# Side-chain replacements in a nanobody against a NUDIX hydrolase

Target, a NUDIX hydrolase: MMKRVFSAGGVVYKFENGDLKILLISTKEGKAWALPKGLIEKGENSKETALREIKEETGIDGKIVDEIGETSYWFVMDGEKYFKTVKYFLVEYTGGEITPQWEINSAEWFSPDEAVEKITYKTDREILKKAIEKIYGQNIKS

Starting nanobody (each chain is numbered sequentially): DVQLVESGGGLVQPGGSLRLSCAASESTISAFVMAWYRQGPGEQRELVAVIIISGITSYADSVKGRFTISRDNAKNMVYLLMSNLRPEDTAVYYCNRGLQSPWGQGTQVTVSS

Structure prediction before any mutation:
Amino acid sequence: MMKRVFSAGGVVYKFENGDLKILLISTKEGKAWALPKGLIEKGENSKETALREIKEETGIDGKIVDEIGETSYWFVMDGEKYFKTVKYFLVEYTGGEITPQWEINSAEWFSPDEAVEKITYKTDREILKKAIEKIYGQNIKS
Amino acid sequence: DVQLVESGGGLVQPGGSLRLSCAASESTISAFVMAWYRQGPGEQRELVAVIIISGITSYADSVKGRFTISRDNAKNMVYLLMSNLRPEDTAVYYCNRGLQSPWGQGTQVTVSS
Repeated sequence: MMKRVFSAGGVVYKFENGDLKILLISTKEGKAWALPKGLIEKGENSKETALREIKEETGIDGKIVDEIGETSYWFVMDGEKYFKTVKYFLVEYTGGEITPQWEINSAEWFSPDEAVEKITYKTDREILKKAIEKIYGQNIKS
Repeated sequence: DVQLVESGGGLVQPGGSLRLSCAASESTISAFVMAWYRQGPGEQRELVAVIIISGITSYADSVKGRFTISRDNAKNMVYLLMSNLRPEDTAVYYCNRGLQSPWGQGTQVTVSS
């Protein structure tokens, strides 16, 4: 029987002197750059998970400002097939300084172009492109 | 101070095409995210298209497949090629430097039979 795994994460952004910055994390050895995300725990909704995982992995506080989308993929671990779904939110930076967990090699703020270039996986890159569109669409109401 | 001047709007029939231009007079646009926005009658201004420094683009769902944003860094110009225009595309169109520039006068596009 296939097992289903649910995770949540986010594209965390800030404007620094008018310049958009996006938060990425890398693995211990720096071989992959990705969006922060993690497993949804019992009793949590996906928004709570996204904010908790961002805080745990990077030290950064934020607030959910929009929903971006989902990614899904299959993997095999210990002879079992899993179907993983990750729900991604747009997260506005509200505070904190980067303090990565020991399993996270680093966390850094990147310009949009740097983030698109650095991100390792095609599915994460598509989420990032949608996030960029939403970010630049949010500030036009006034 | 960045000043952006939009042009190329006009009256066009449904199904027609227009190319909007955005000229920057005092700065090099190649170093910035550039975007087109529009504001229809009685509506809020909305994002139409964005192009980041590397040239990667993204589009609002309402215009995907019909509009193309591009830039010419040698001429310091950004363009919006609009094809298969619909009455719903009627709006004042604005260019902006990633929300970092003052809004210009815009250029009116009217799609009417």

Every structure and outcome here is a computed prediction, with no laboratory measurement behind it.

1. Binder S58, in CDR2, hydrogen-bonds to target E133. Is S58F expected to raise or lower affinity relative to the starting nanobody, the initial reference? Prediction: Raise it, and this design becomes the reference. F58 lies against target K129 and I132, and covering their nonpolar surfaces probably outweighs the lost bond. Elsewhere, binder V50 meets target Y136, while binder D61 nears the like-charged target E133. Binder I56 and Q100 lose, respectively, a contact with target K129 and a hydrogen bond to target G18.

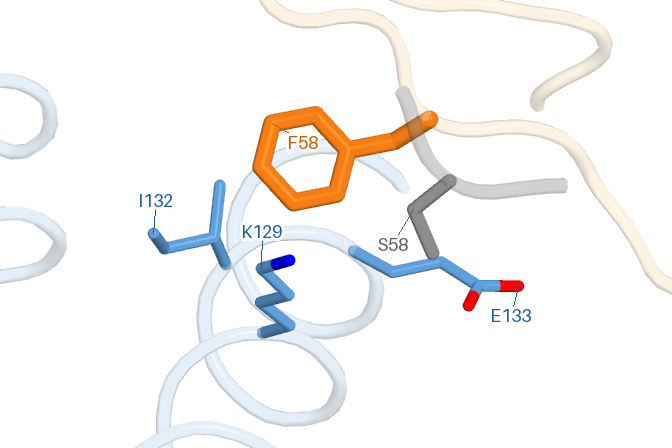
S58F beside target K129, I132 and E133, with the old side chain gray, the new one orange and target residues blue. The close-ups each come from a single predicted structure, whose polar contacts are dashed; the text counts only contacts that most of the models share.

2. Binder I56, in CDR2, rests on target V116. If the I56R variant were built, would it outbind the reference? Prediction: Probably not; it would fall far short. No reliable bound structure emerges. A long, charged side chain is likely a poor partner for valine.

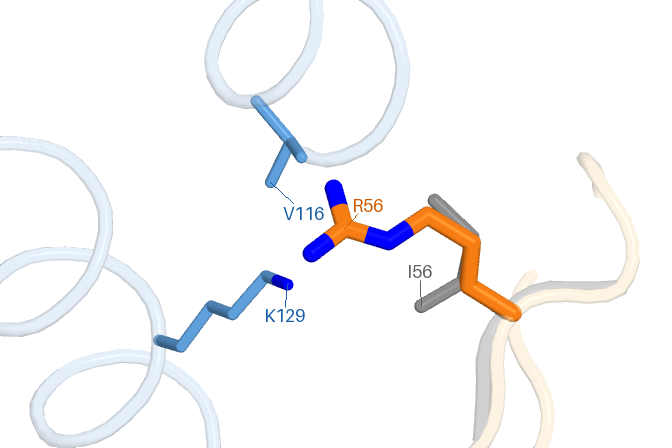
I56R overlaid on the reference pose, with target V116 and K129.

3. Binder I52, in CDR2, sits against target P112 and D113. Does I52Y leave binding better or worse? Prediction: Much worse. The complex cannot be modelled with confidence, perhaps because the tyrosine ring is too bulky for this spot.

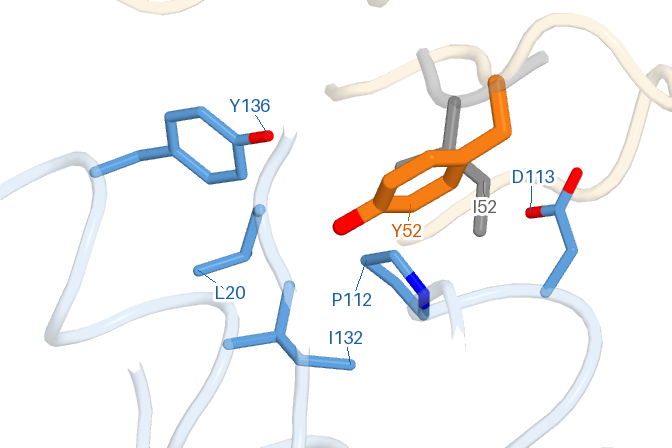
I52Y among target L20, P112, D113, I132 and Y136.

4. Binder I53, in CDR2, only grazes target D113. Would one anticipate weaker binding from I53K? Prediction: No, comparable binding is anticipated, and I53 stays. K53 hydrogen-bonds to D113 through its backbone, which needs no lysine side chain.

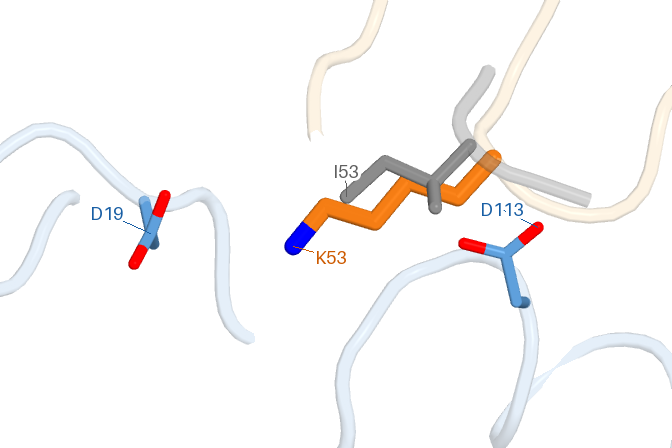
I53K with target D19 and D113.

5. Binder L99, in CDR3, leans on target Y136 and I140. Does L99D make the nanobody stickier? Prediction: No, less sticky. The variant finds no dependable binding position. Aspartate presumably gives up leucine's hydrophobic contact and brings a charge that suits neither neighbor.

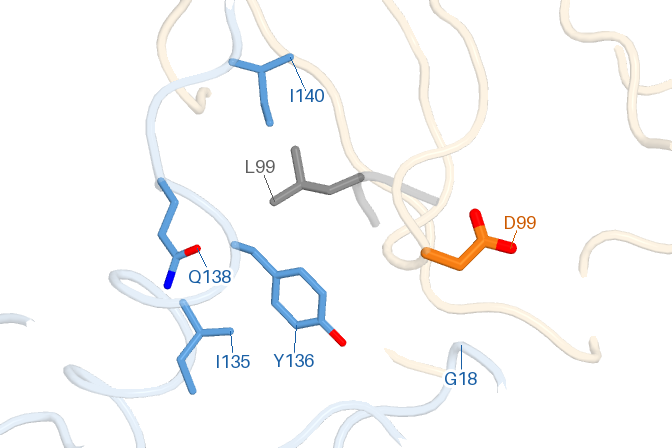
L99D overlaid on the reference pose, with target G18, I135, Y136, Q138 and I140.

6. Binder I56 contacts target V116. Is the effect of I56L on affinity positive, negative or null? Prediction: About null, so I56 is kept. L56 makes the same contact. Together with the arginine result, this suggests that nonpolar character matters more here than exact branching.

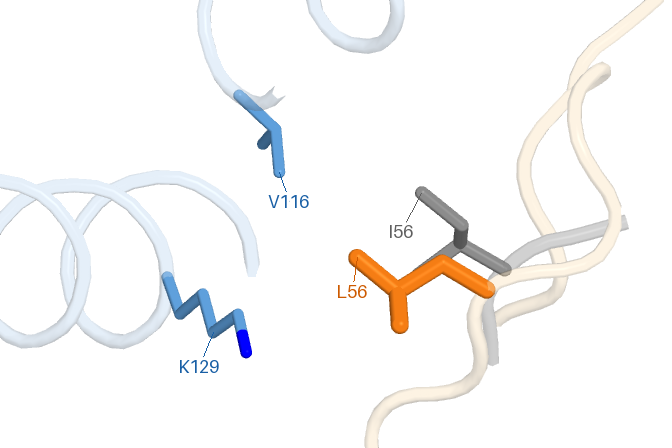
I56L with target V116 and K129.

7. Binder Y59, in CDR2, just brushes target E133. Is Y59H expected to enhance or reduce affinity? Prediction: Neither, and Y59 remains. H59 is equally marginal to E133, so the choice of ring probably matters little.

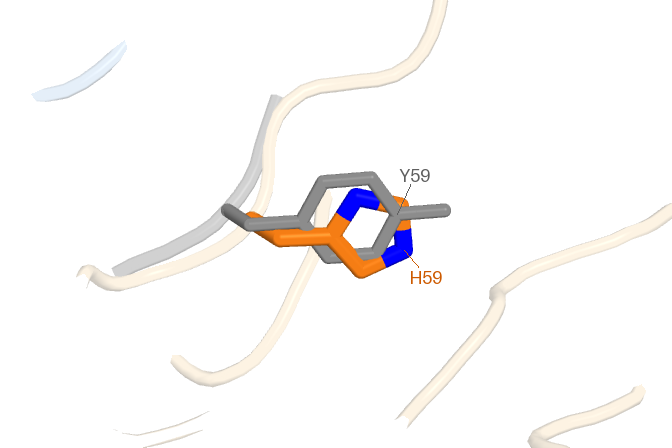
Y59H, with no target residue near enough to draw.

8. Binder R97, in CDR3, lightly touches target N17, G18 and D19. Would an R97Y variant beat the reference? Prediction: Probably not; it would fall short. Y97 holds no lasting target contact, although binder Q100 regains its hydrogen bond to the backbone of target G18. Even a loosely placed positive charge may help near the acidic D19.

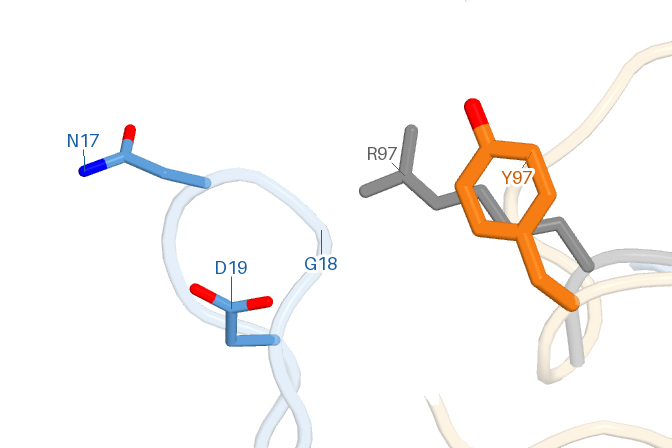
R97Y with target N17, G18 and D19.

9. Binder I52 lies against target P112 and D113. Does I52L leave the nanobody binding better or worse? Prediction: Much better, and this design is the new reference. L52 touches the same residues, so the contacts alone do not explain the gain. Leucine branches farther from the backbone and may fit the surface more comfortably.

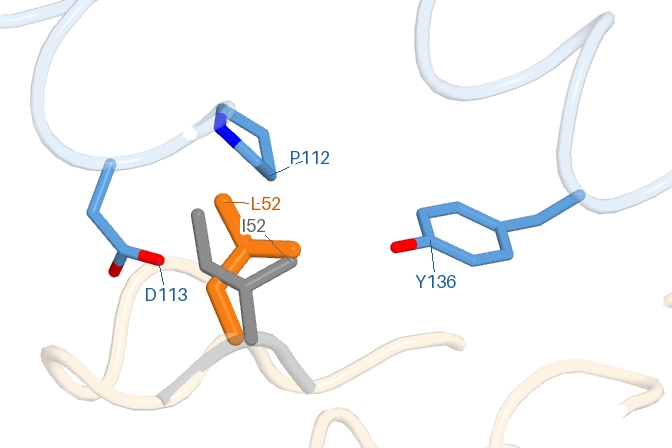
I52L with target P112, D113 and Y136.

10. Binder F58 covers target K129 and I132. Should F58Q be expected to bind less well than the reference? Prediction: Yes, far less well. No convincing bound arrangement appears. Glutamine, like the original serine, is polar and probably cannot supply the ring's broad hydrophobic contact.

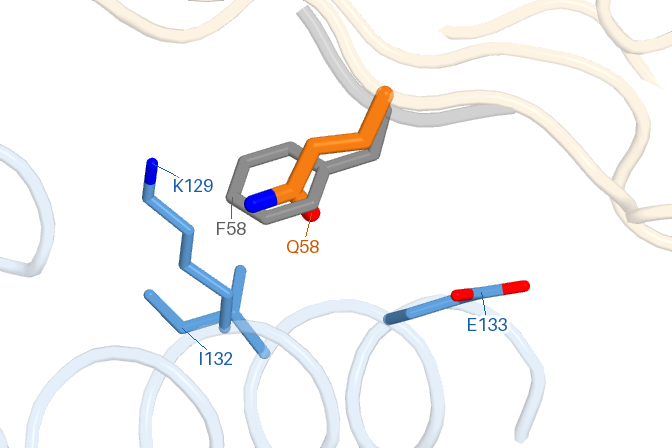
F58Q overlaid on the reference pose, with target K129, I132 and E133.

11. Binder A31, in CDR1, has no consistent contact with the target. Does A31T make the nanobody stickier? Prediction: No, about equally sticky, so A31 stays. T31 also fails to engage the target, which likely leaves its hydroxyl with nothing to contribute.

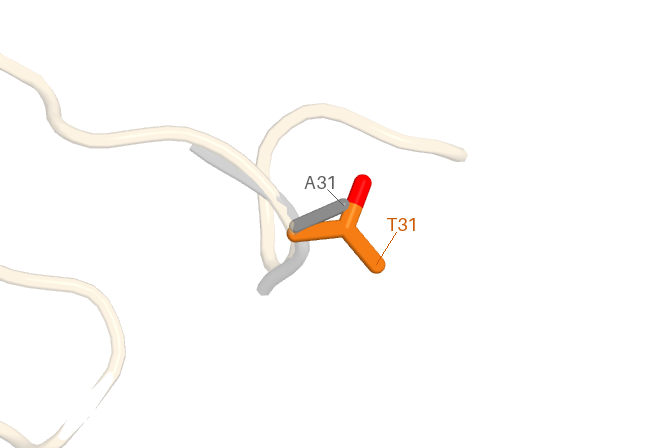
A31T, with no target residue within drawing range.

12. Binder I53 still skims target D113. With L52 now beside it, is the effect of I53K positive, negative or null? Prediction: Essentially null, and I53 is retained. K53 makes only glancing contact with target D19 and D113. Nearby opposite charges apparently offer little here without a settled salt bridge.

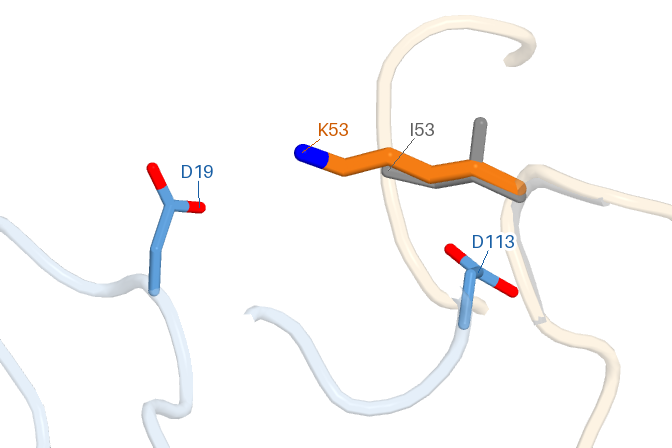
I53K in the L52 background, with target D19 and D113.

13. Binder L99 nestles against target Y136 and I140. Is L99G expected to enhance or reduce affinity? Prediction: Enhance it, and this design takes over as the reference. G99 forms a backbone-to-backbone hydrogen bond with target K141. Binder R97, S101 and W103 gain hydrogen bonds to the backbones of target N17, S142 and K141, respectively, while binder Q100 leaves target F15. Glycine's small size and flexibility may let CDR3 draw close to the target's C-terminal tail, more than repaying the lost leucine contacts.

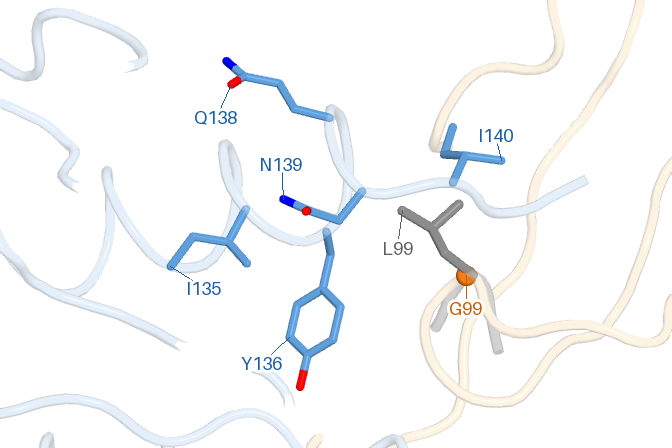
L99G with target I135, Y136, Q138, N139 and I140.

14. Binder G99 pairs with the backbone of target K141. If built, would G99N outbind the reference? Prediction: Probably not; it would trail by a wide margin. N99 instead hydrogen-bonds to the backbone of target Q138 and rests on target I140, and binder Q100 bonds to target G18. However, binder R97 loses both its bond to target N17 and a salt bridge it makes with target D19 in the reference. The added side chain seems to shift the loop at R97's expense.

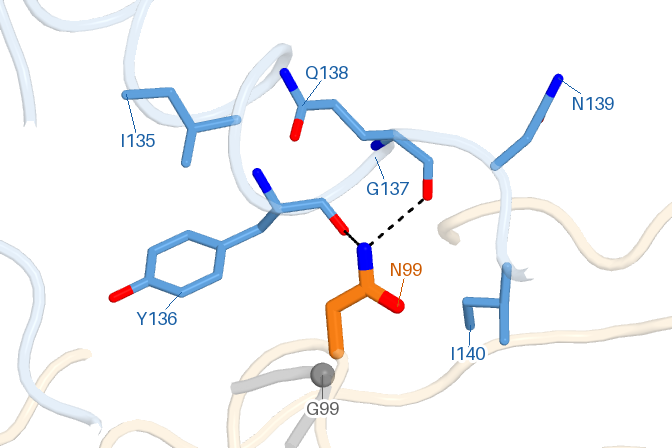
G99N with target I135, Y136, G137, Q138, N139 and I140.

15. Binder L52 fits against target P112 and D113. Is binding better or worse with L52H? Prediction: Far worse. The modelled placement on the target is uncertain. Histidine, like tyrosine, brings a rigid ring with polar atoms to a site that appears to prefer an aliphatic chain.

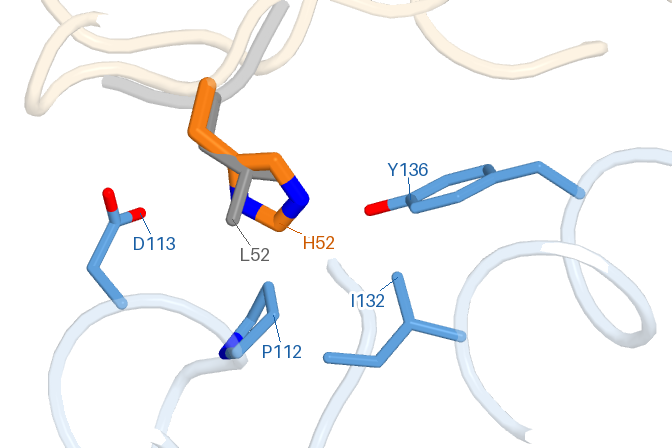
L52H overlaid on the reference pose, with target P112, D113, I132 and Y136.

16. Binder G99 meets target K141 backbone to backbone. Would one anticipate weaker binding from G99W? Prediction: Yes, weaker binding is anticipated. W99 settles on target F15, binder Y37 moves from target I140 to N139, and binder N96 also bonds to N139. Binder I53 and R97 lose their hydrogen bonds to target D113 and N17, respectively. The large ring probably forces a rearrangement that costs more than its new contacts return.

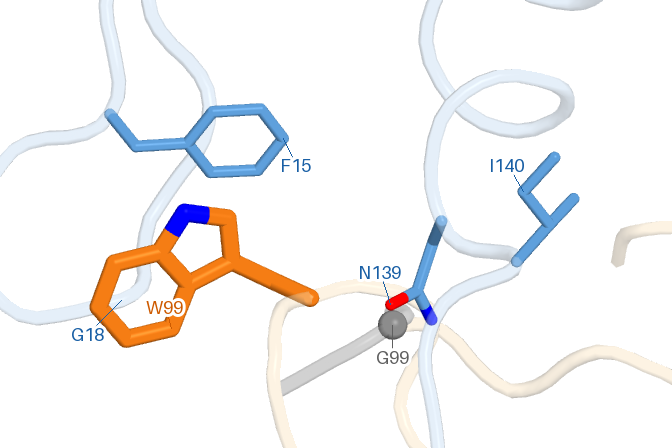
G99W with target F15, G18, N139 and I140.

17. Binder G99 shares a main-chain hydrogen bond with target K141. Does G99D make the nanobody stickier? Prediction: No, much less sticky. D99 scarcely reaches target G18 and N139. Binder R97 loses its links to target N17 and D19, and binder Q100 comes off G18. Asparagine disrupts R97 similarly, so losing glycine may matter more than adding charge.

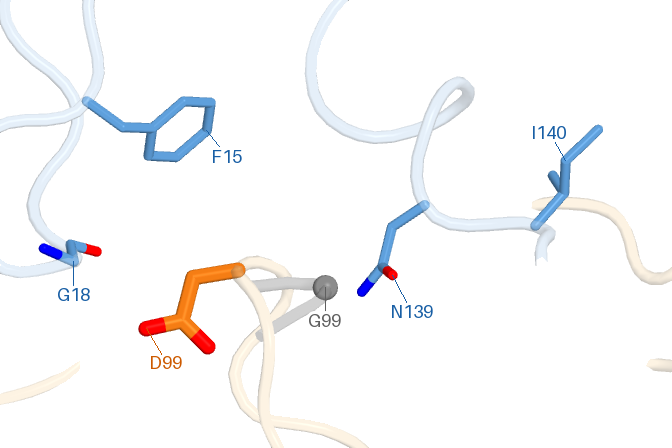
G99D with target F15, G18, N139 and I140.

The best design overall is number 13, carrying S58F/I52L/L99G. It has a confidently modelled interface and is predicted to bind far better than the starting nanobody.

Final sequence: DVQLVESGGGLVQPGGSLRLSCAASESTISAFVMAWYRQGPGEQRELVAVILISGITFYADSVKGRFTISRDNAKNMVYLLMSNLRPEDTAVYYCNRGGQSPWGQGTQVTVSS

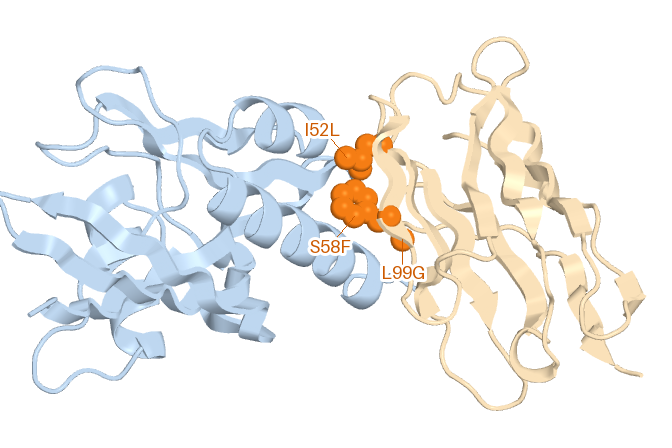
The whole final complex, with the target pale blue, the binder pale orange and side chains that differ from the start as orange spheres.

What does this target want from a binder? Along its helices, the predictions favor nonpolar side chains in CDR2: leucine at binder position 52 against target P112 and D113, isoleucine or leucine at 56 against V116, and phenylalanine at 58 over K129 and I132. Binder I53 and S54 add hydrogen bonds to target D113. Binder V33, Y37, L47 and V50 gather around target Y136, though none of these, nor S54, is tested by replacement.

At the target's loops, the predictions favor arginine at binder position 97, reaching target N17 and D19, and glycine at 99, which joins binder S101 and W103 in hydrogen-bonding to the backbone of the target's tail. They disfavor tyrosine or histidine at 52, arginine at 56, serine or glutamine at 58, tyrosine at 97, and every side chain tried at 99. The replacements tried at 31, 53 and 59 make little predicted difference.